The target was a carrier domain-containing protein from Weeksellaceae.

Target sequence: MSVNEFIKNFQSQLENTDTAIEPETAYSKESYWDSLTAMVIKVMIEDEYGVDIEPEQITAFKDINELYSFIVEKKQ

Starting nanobody (VHH) sequence: QLQLVESGGGLVQAGGSLRLSCTASGSTYLMGWFRQGPGKEREFVASILMEGGRLYYADSVKGRFTISRDNAKNTLYLQMNSLKSEDTAVYYCAAVSLRNRGGRHHHWGKGTRVTVSS

Structure prediction before any mutation:
Amino acid sequence: MSVNEFIKNFQSQLENTDTAIEPETAYSKESYWDSLTAMVIKVMIEDEYGVDIEPEQITAFKDINELYSFIVEKKQ
Amino acid sequence: QLQLVESGGGLVQAGGSLRLSCTASGSTYLMGWFRQGPGKEREFVASILMEGGRLYYADSVKGRFTISRDNAKNTLYLQMNSLKSEDTAVYYCAAVSLRNRGGRHHHWGKGTRVTVSS
Repeated sequence: MSVNEFIKNFQSQLENTDTAIEPETAYSKESYWDSLTAMVIKVMIEDEYGVDIEPEQITAFKDINELYSFIVEKKQ
Repeated sequence: QLQLVESGGGLVQAGGSLRLSCTASGSTYLMGWFRQGPGKEREFVASILMEGGRLYYADSVKGRFTISRDNAKNTLYLQMNSLKSEDTAVYYCAAVSLRNRGGRHHHWGKGTRVTVSS
């Protein structure tokens, strides 16, 4: 389980799968982020990582690193 | 192009009920309801995964709203009971469809207005 694998999974949920995503990307500030995108990401996280996280929580994280760290901690 | 057509909005007194409908013109992966109240950002209300039927609800509507679907009619419903003034919003149907090469198409309806009066 790696942040690079998480980034690939995250990118695959977006309308433009070539969107640049890095560990420090503040995704919730980007033009592609809205409440529907948050739901799509929630579904991916449940399916790929088995973690139940609300769309509002996903939106509130600072960046990919913070979201991924939360997911890793929850899986333990 | 996938089209989403909402209906069922209107004026209702607090404590009342409304049922919203959304008909999709094609296959979807995820469908849901979102709403935008006066001066607020659009927020999640409820959604359903089309395969398996897993349901999601915002905490603010749990126990009052029920999302359901009729696969034969390709139609999504939102039953809204015990309506409150804070439920006043434009309600949008939204859907996600899968692309052939990965990624997602996002689709939004035009919205249907719900006004809850006291």

All structures and outcomes described here were predicted rather than measured, and real binding may differ.

The first variant, L30->M + R104->K, was predicted to bind far more weakly than the starting design. Binder R104 had lain against target Q13, hydrogen-bonding to it and pairing backbones with target L14, whereas lysine only grazed target S31. Methionine made fuller contact with target M39 and V40, but the binder shifted and lost its hydrogen bonds to target E15. Keeping a positive charge at 104 was thus not enough to preserve the pose in this combination.

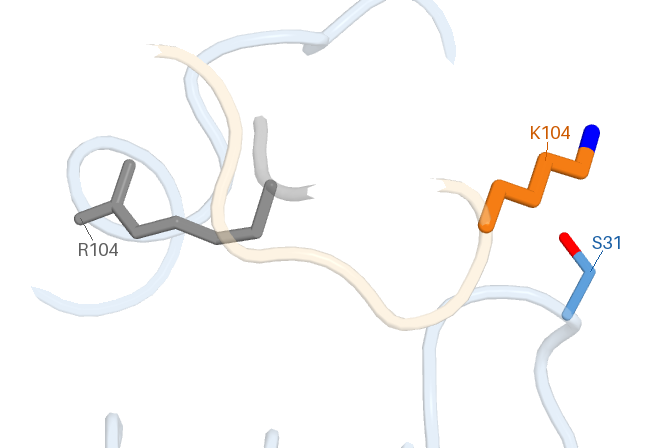
R104->K near target S31, with the old binder superposed on the new pose, the old side chain in gray, the new in orange and target residues in blue. The close-ups each come from a single predicted structure, whose polar contacts are dashed; some don't hold up in repeat predictions, and the text doesn't count them.

Predicted affinity decreased sharply with S47->V + A94->M. Valine rested on target M39, which serine had scarcely reached, and methionine kept alanine's contact with target L36. However, binder V96 lost its packing against target L36 and V40, and binder H106 against target T37. The added bulk may have held neighboring side chains off the helix.

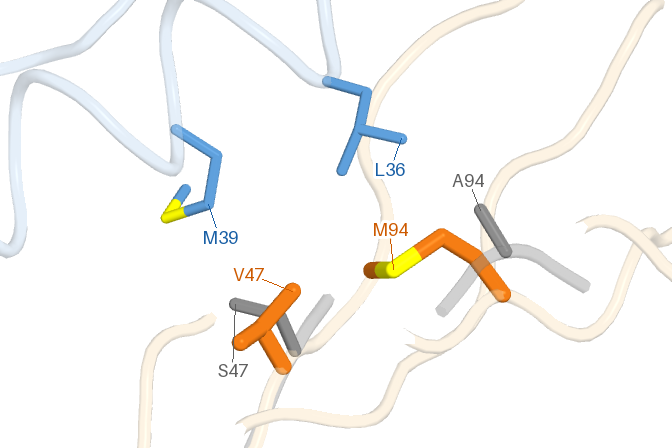
A94->M and S47->V with target L36 and M39.

Y29->W + H105->R was predicted to bind more tightly and became the best design so far. Tyrosine had only brushed target V43 and D47, while the larger tryptophan ring settled onto target V40 and V43. Arginine, like histidine before it, hardly met target E15. Better coverage of the nonpolar valines was the likelier explanation, although the edits were not tested separately.

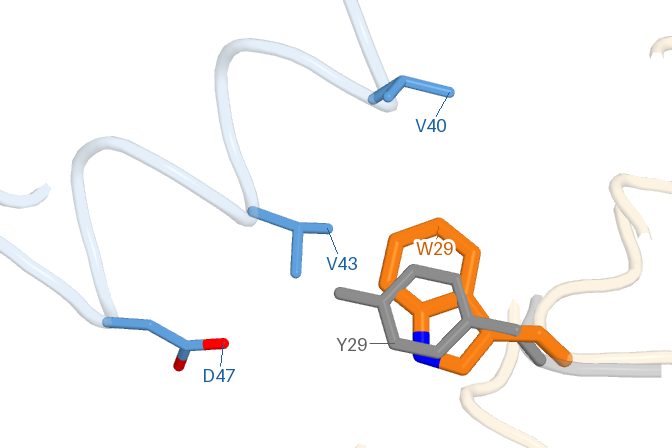
Y29->W with target V40, V43 and D47.

On this new background, V96->L + R99->L ranked far lower. Leucine at 96 contacted target L36 and V40 as valine had, and leucine at 99 lay against target E15, which arginine had been touching only lightly. The backbone hydrogen bond from binder G103 to target S12 disappeared. A longer side chain at 96 may have displaced the binder loop, and removing a positive charge near a glutamate may also have been costly.

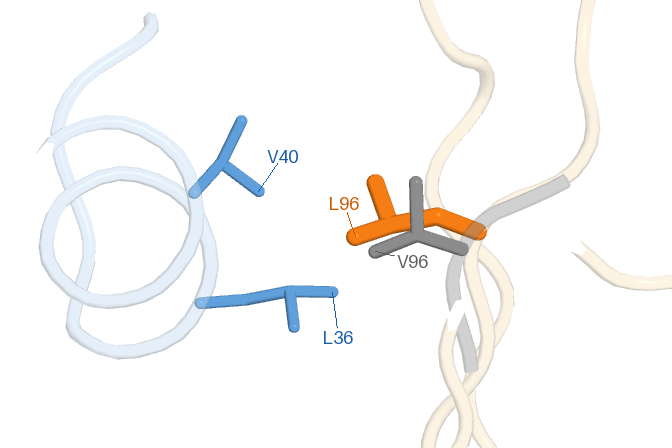
V96->L with target L36 and V40.

The variant L30->Y + A94->Y was predicted to be strongly deleterious. Binder L30 had sat at the edge of target M39 and V40, and binder A94 directly against target L36. No reliable pose was obtained, so the new contacts could not be assigned. Two large rings with polar hydroxyls may have been too much for this nonpolar patch.

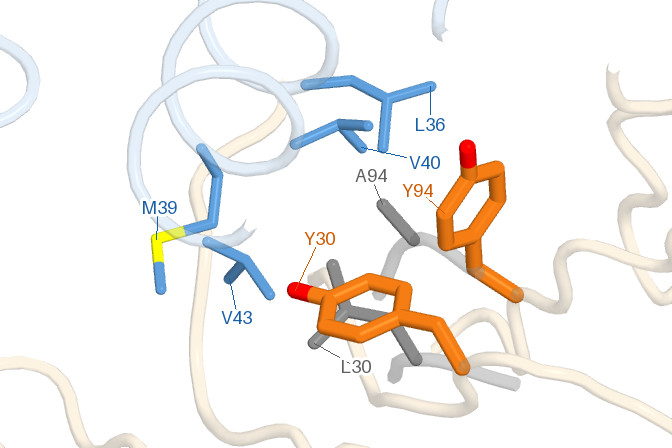
L30->Y and A94->Y with target L36, M39, V40 and V43.

With L98->V + H106->K, predicted affinity increased, and both edits were carried forward. Neither residue at 98 had a stable contact with the target. Histidine at 106 had rested on target E15, L36 and T37, with a hydrogen bond from its backbone to E15. Lysine kept the L36 contact, formed a salt bridge with target D34, and hydrogen-bonded to target T37 and the backbone of target Y32. Its long chain and terminal amine seemed well suited to this boundary between nonpolar and acidic surface. Target E15 now formed a salt bridge with binder R105 and a backbone hydrogen bond with binder R104.

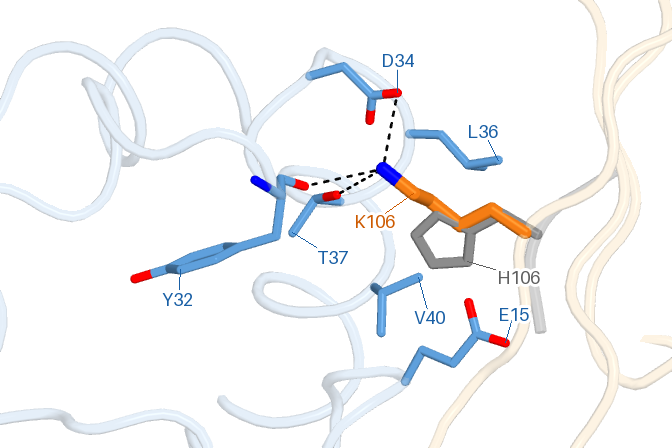
H106->K with target E15, Y32, D34, L36, T37 and V40.

A94->G + R104->L was predicted to be neutral and was not retained. Glycine nearly lost contact with target L36. Leucine still lay against target Q13 but lacked arginine's hydrogen bonds to target Q13, L14 and E15, and binder R105 lost its salt bridge. New contacts, including binder F44 against target P55 and a hydrogen bond from the binder K106 backbone to target E15, may have compensated.

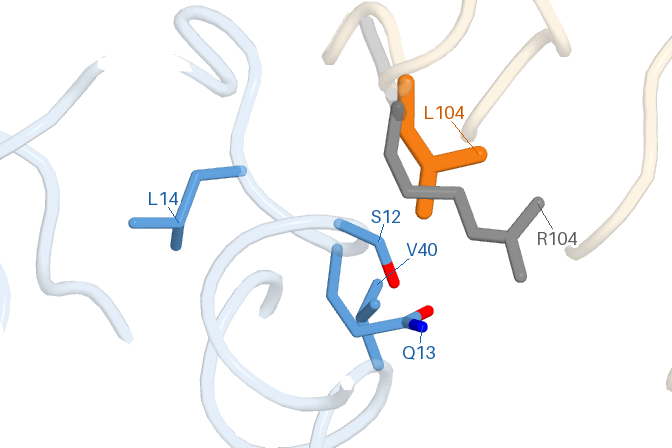
R104->L with target S12, Q13, L14 and V40.

Combining W29->Y + K106->V caused a large decrease in predicted affinity. Tyrosine gave up tryptophan's packing on target V40 and V43, retaining only a glancing contact with the latter. Valine still met target L36 but could not supply lysine's salt bridge or side-chain hydrogen bonds. Gains elsewhere, such as a hydrogen bond from binder W108 to target D34, apparently fell short of these losses.

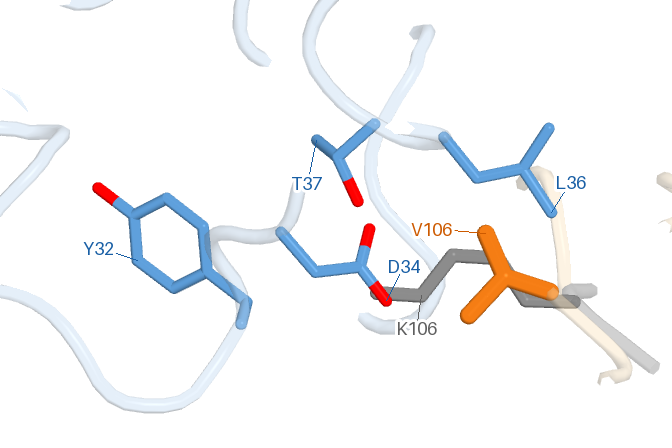
K106->V with target Y32, D34, L36 and T37.

R99->L + R105->L ranked about level with the best design so far, which was kept. Binder position 99 stayed marginal to target E15, while leucine at 105 preserved the packing on that glutamate without the salt bridge. Either the bridge contributed little, or a new hydrogen bond between binder W108 and target D34 offset its loss. The tolerance of R99->L here cast suspicion on V96->L in their earlier pairing.

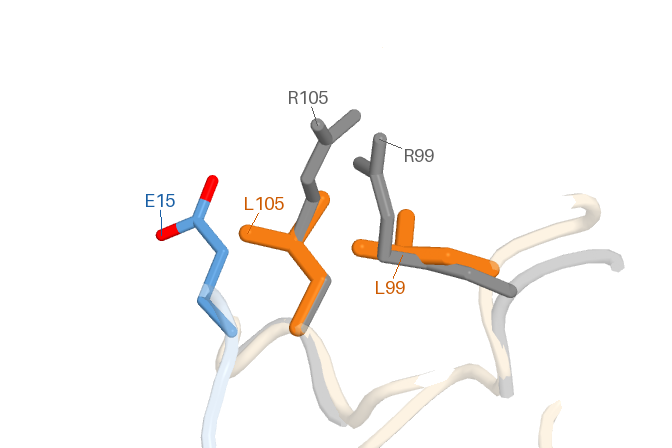
R105->L and R99->L with target E15.

Weaker binding was predicted for G102->E + R104->S. Glutamate, like glycine, remained at the periphery near target T17. Serine hydrogen-bonded to the backbone of target Q13 but lost arginine's packing there and its backbone pairing with target L14 and E15. Binder R105 also left E15. Since leucine at 104 had been tolerated despite similar hydrogen-bond losses, the cause may have been reduced packing or a more negative loop facing an acidic surface.

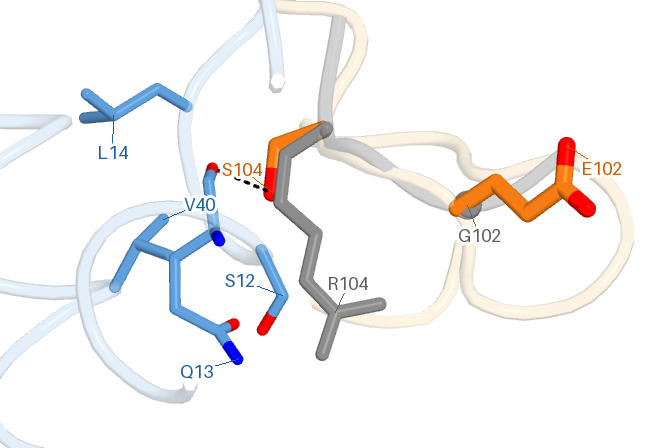
R104->S and G102->E with target S12, Q13, L14 and V40.

R54->K + V96->L was predicted to bind much more weakly. Arginine's broad charged group had bridged target E46 and D47, whereas lysine reached only E46. Leucine again kept valine's contacts with target L36 and V40, but binder W29 came away from V40 and binder Y56 lost its hydrogen bond to target E46. Both the missing salt bridge and a poorer fit at 96 could have contributed.

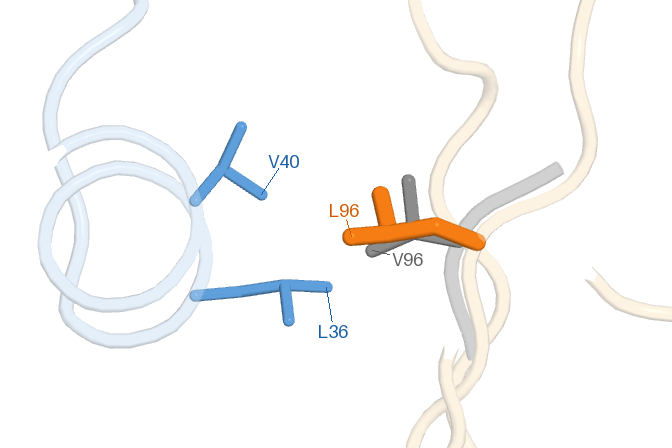
V96->L beside target L36 and V40.

The pair R54->Y + G103->N ranked far below the best design so far. Uncharged tyrosine could not form arginine's salt bridges and lay instead against target M39 and P55. Asparagine made no lasting contact, where glycine had paired backbones with target S12. The pose changed, and binder Y56 separated from target V43 and E46, suggesting that the replaced residues had helped to orient the binder.

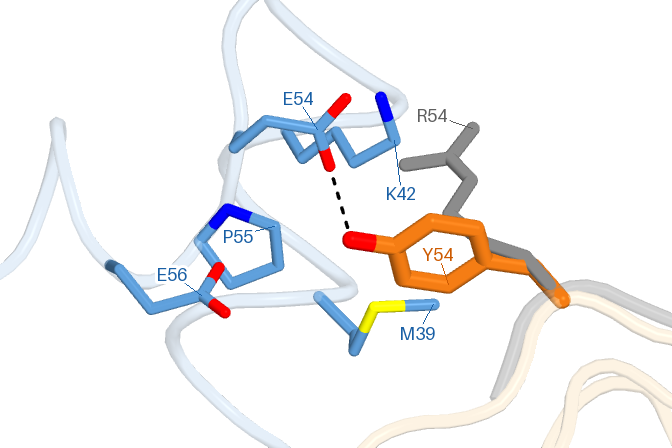
R54->Y with target M39, K42, E54, P55 and E56, the old binder superposed on the new pose.

For R54->Y + V96->I, predicted affinity decreased steeply. Tyrosine found no consistent partner in place of target E46 and D47, and binder R105 lost its packing on target E15. Isoleucine retained valine's contacts with target L36 and V40. The lost salt bridges offered the simplest explanation, though a penalty for extra bulk at 96 could not be excluded.

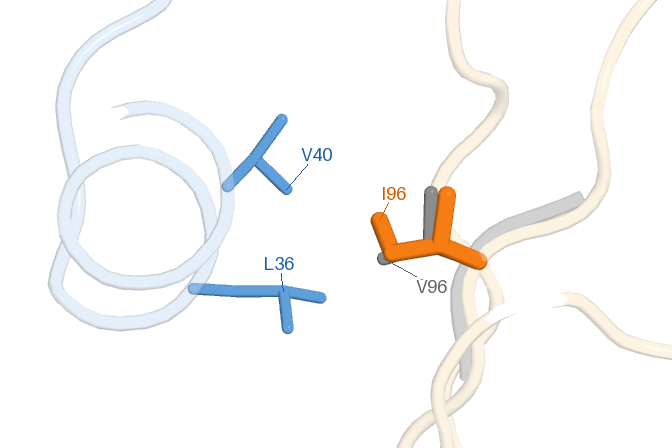
V96->I with target L36 and V40.

R54->K + K106->F was predicted to be deleterious. Lysine at 54 again paired with target E46 but not D47. Phenylalanine spread across target E15, L36, T37 and V40, giving up the salt bridge to target D34 and the hydrogen bonds to target Y32 and T37. Binder R104 and R105 also lost their bonds to target E15. Broader packing seemingly did not make up for these polar interactions.

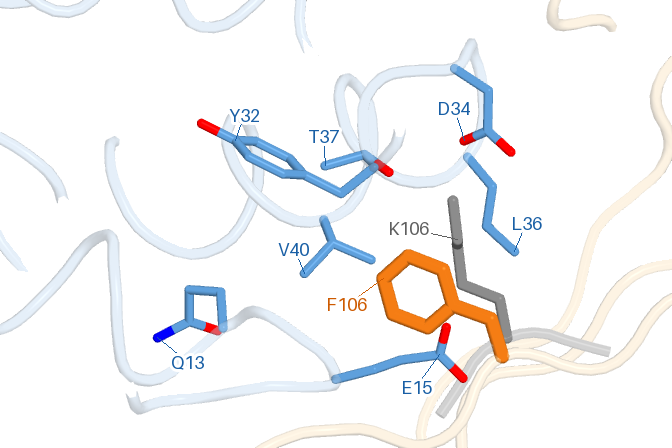
K106->F with target Q13, E15, Y32, D34, L36, T37 and V40.

The variant R105->V + K106->A ranked lower. Valine stayed against target E15 without a salt bridge, while alanine lost all of lysine's polar contacts and scarcely reached target L36. Because an uncharged residue at 105 had been tolerated earlier, the truncation at 106 was the more probable cause.

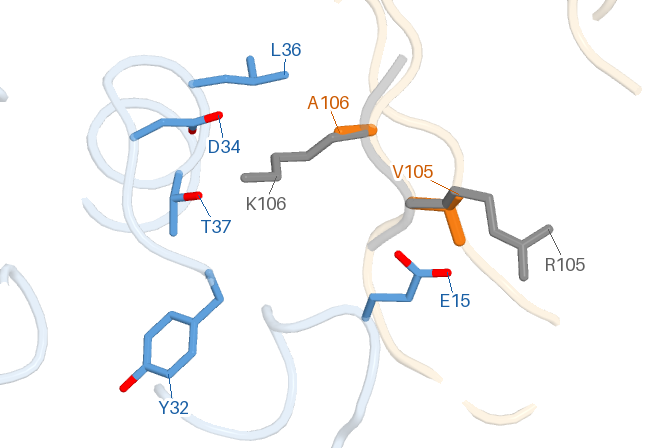
K106->A and R105->V with target E15, Y32, D34, L36 and T37.

L30->F + R99->T was predicted to be beneficial and became the best design so far. Leucine had only skimmed target M39 and V40, whereas phenylalanine packed against target L36 and M39, and binder F34 also gained contact with M39. Threonine remained as marginal to target E15 as arginine had been. Fuller nonpolar packing plausibly outweighed a lost hydrogen bond between binder R104 and target Q13, although neither edit was isolated.

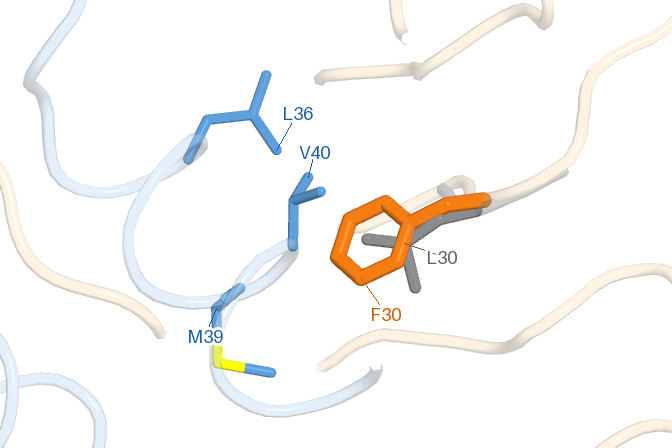
L30->F with target L36, M39 and V40.

S47->K + T99->K was predicted to bind far more weakly and was discarded. Lysine at 47 reached target M39 more fully than serine had, and lysine at 99 hydrogen-bonded to the backbone of target E15. However, binder F34 lost contact with target M39, and binder Y56 with target M39 and V43. As with valine earlier, enlarging position 47 coincided with lost packing elsewhere, which suggested crowding, here perhaps compounded by a charge beside nonpolar surface.

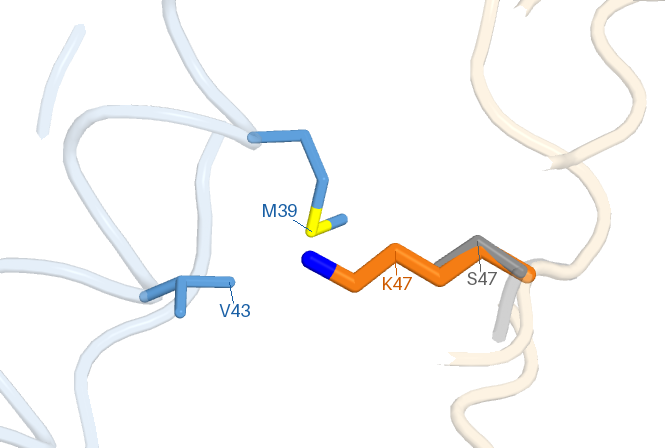
S47->K with target M39 and V43.

The best design overall carried Y29->W + L30->F + L98->V + R99->T + H105->R + H106->K. It ranked far higher than the starting design, and its interface was predicted with confidence.

Final sequence: QLQLVESGGGLVQAGGSLRLSCTASGSTWFMGWFRQGPGKEREFVASILMEGGRLYYADSVKGRFTISRDNAKNTLYLQMNSLKSEDTAVYYCAAVSVTNRGGRRKHWGKGTRVTVSS

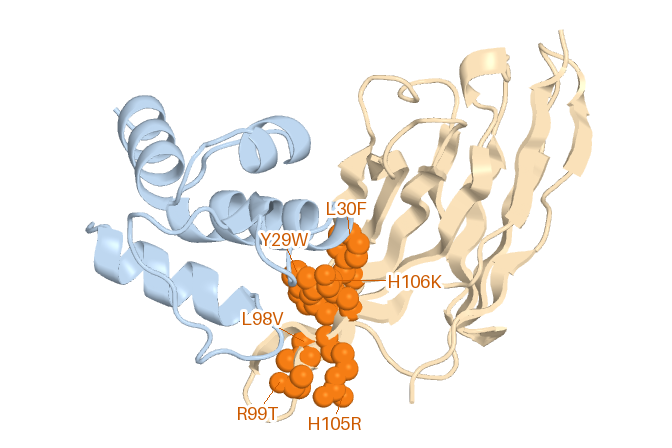
The final complex, with the target in pale blue, the binder in pale orange and side chains differing from the start as orange spheres.

Taken together, the predictions favored a binder that covered the nonpolar helical face of target L36, M39, V40 and V43 and placed positive charges at its acidic margins. Binder W29 and F30 supplied aromatic packing alongside the unedited F34, F44, L49, Y56 and W108. At the margins, the preferred binder residues were arginine at 54, spanning target E46 and D47, and lysine at 106, engaging target D34, T37 and the Y32 backbone. Binder R104 and R105 lay along target Q13 to E15, although each could become leucine in a neutral variant. The changes to avoid, all inferred from paired edits, were replacing binder R54 or K106, making the binder loop around 102 to 104 more negative, and enlarging binder S47, A94 or V96, whose compact side chains appeared to let their neighbors reach the helix.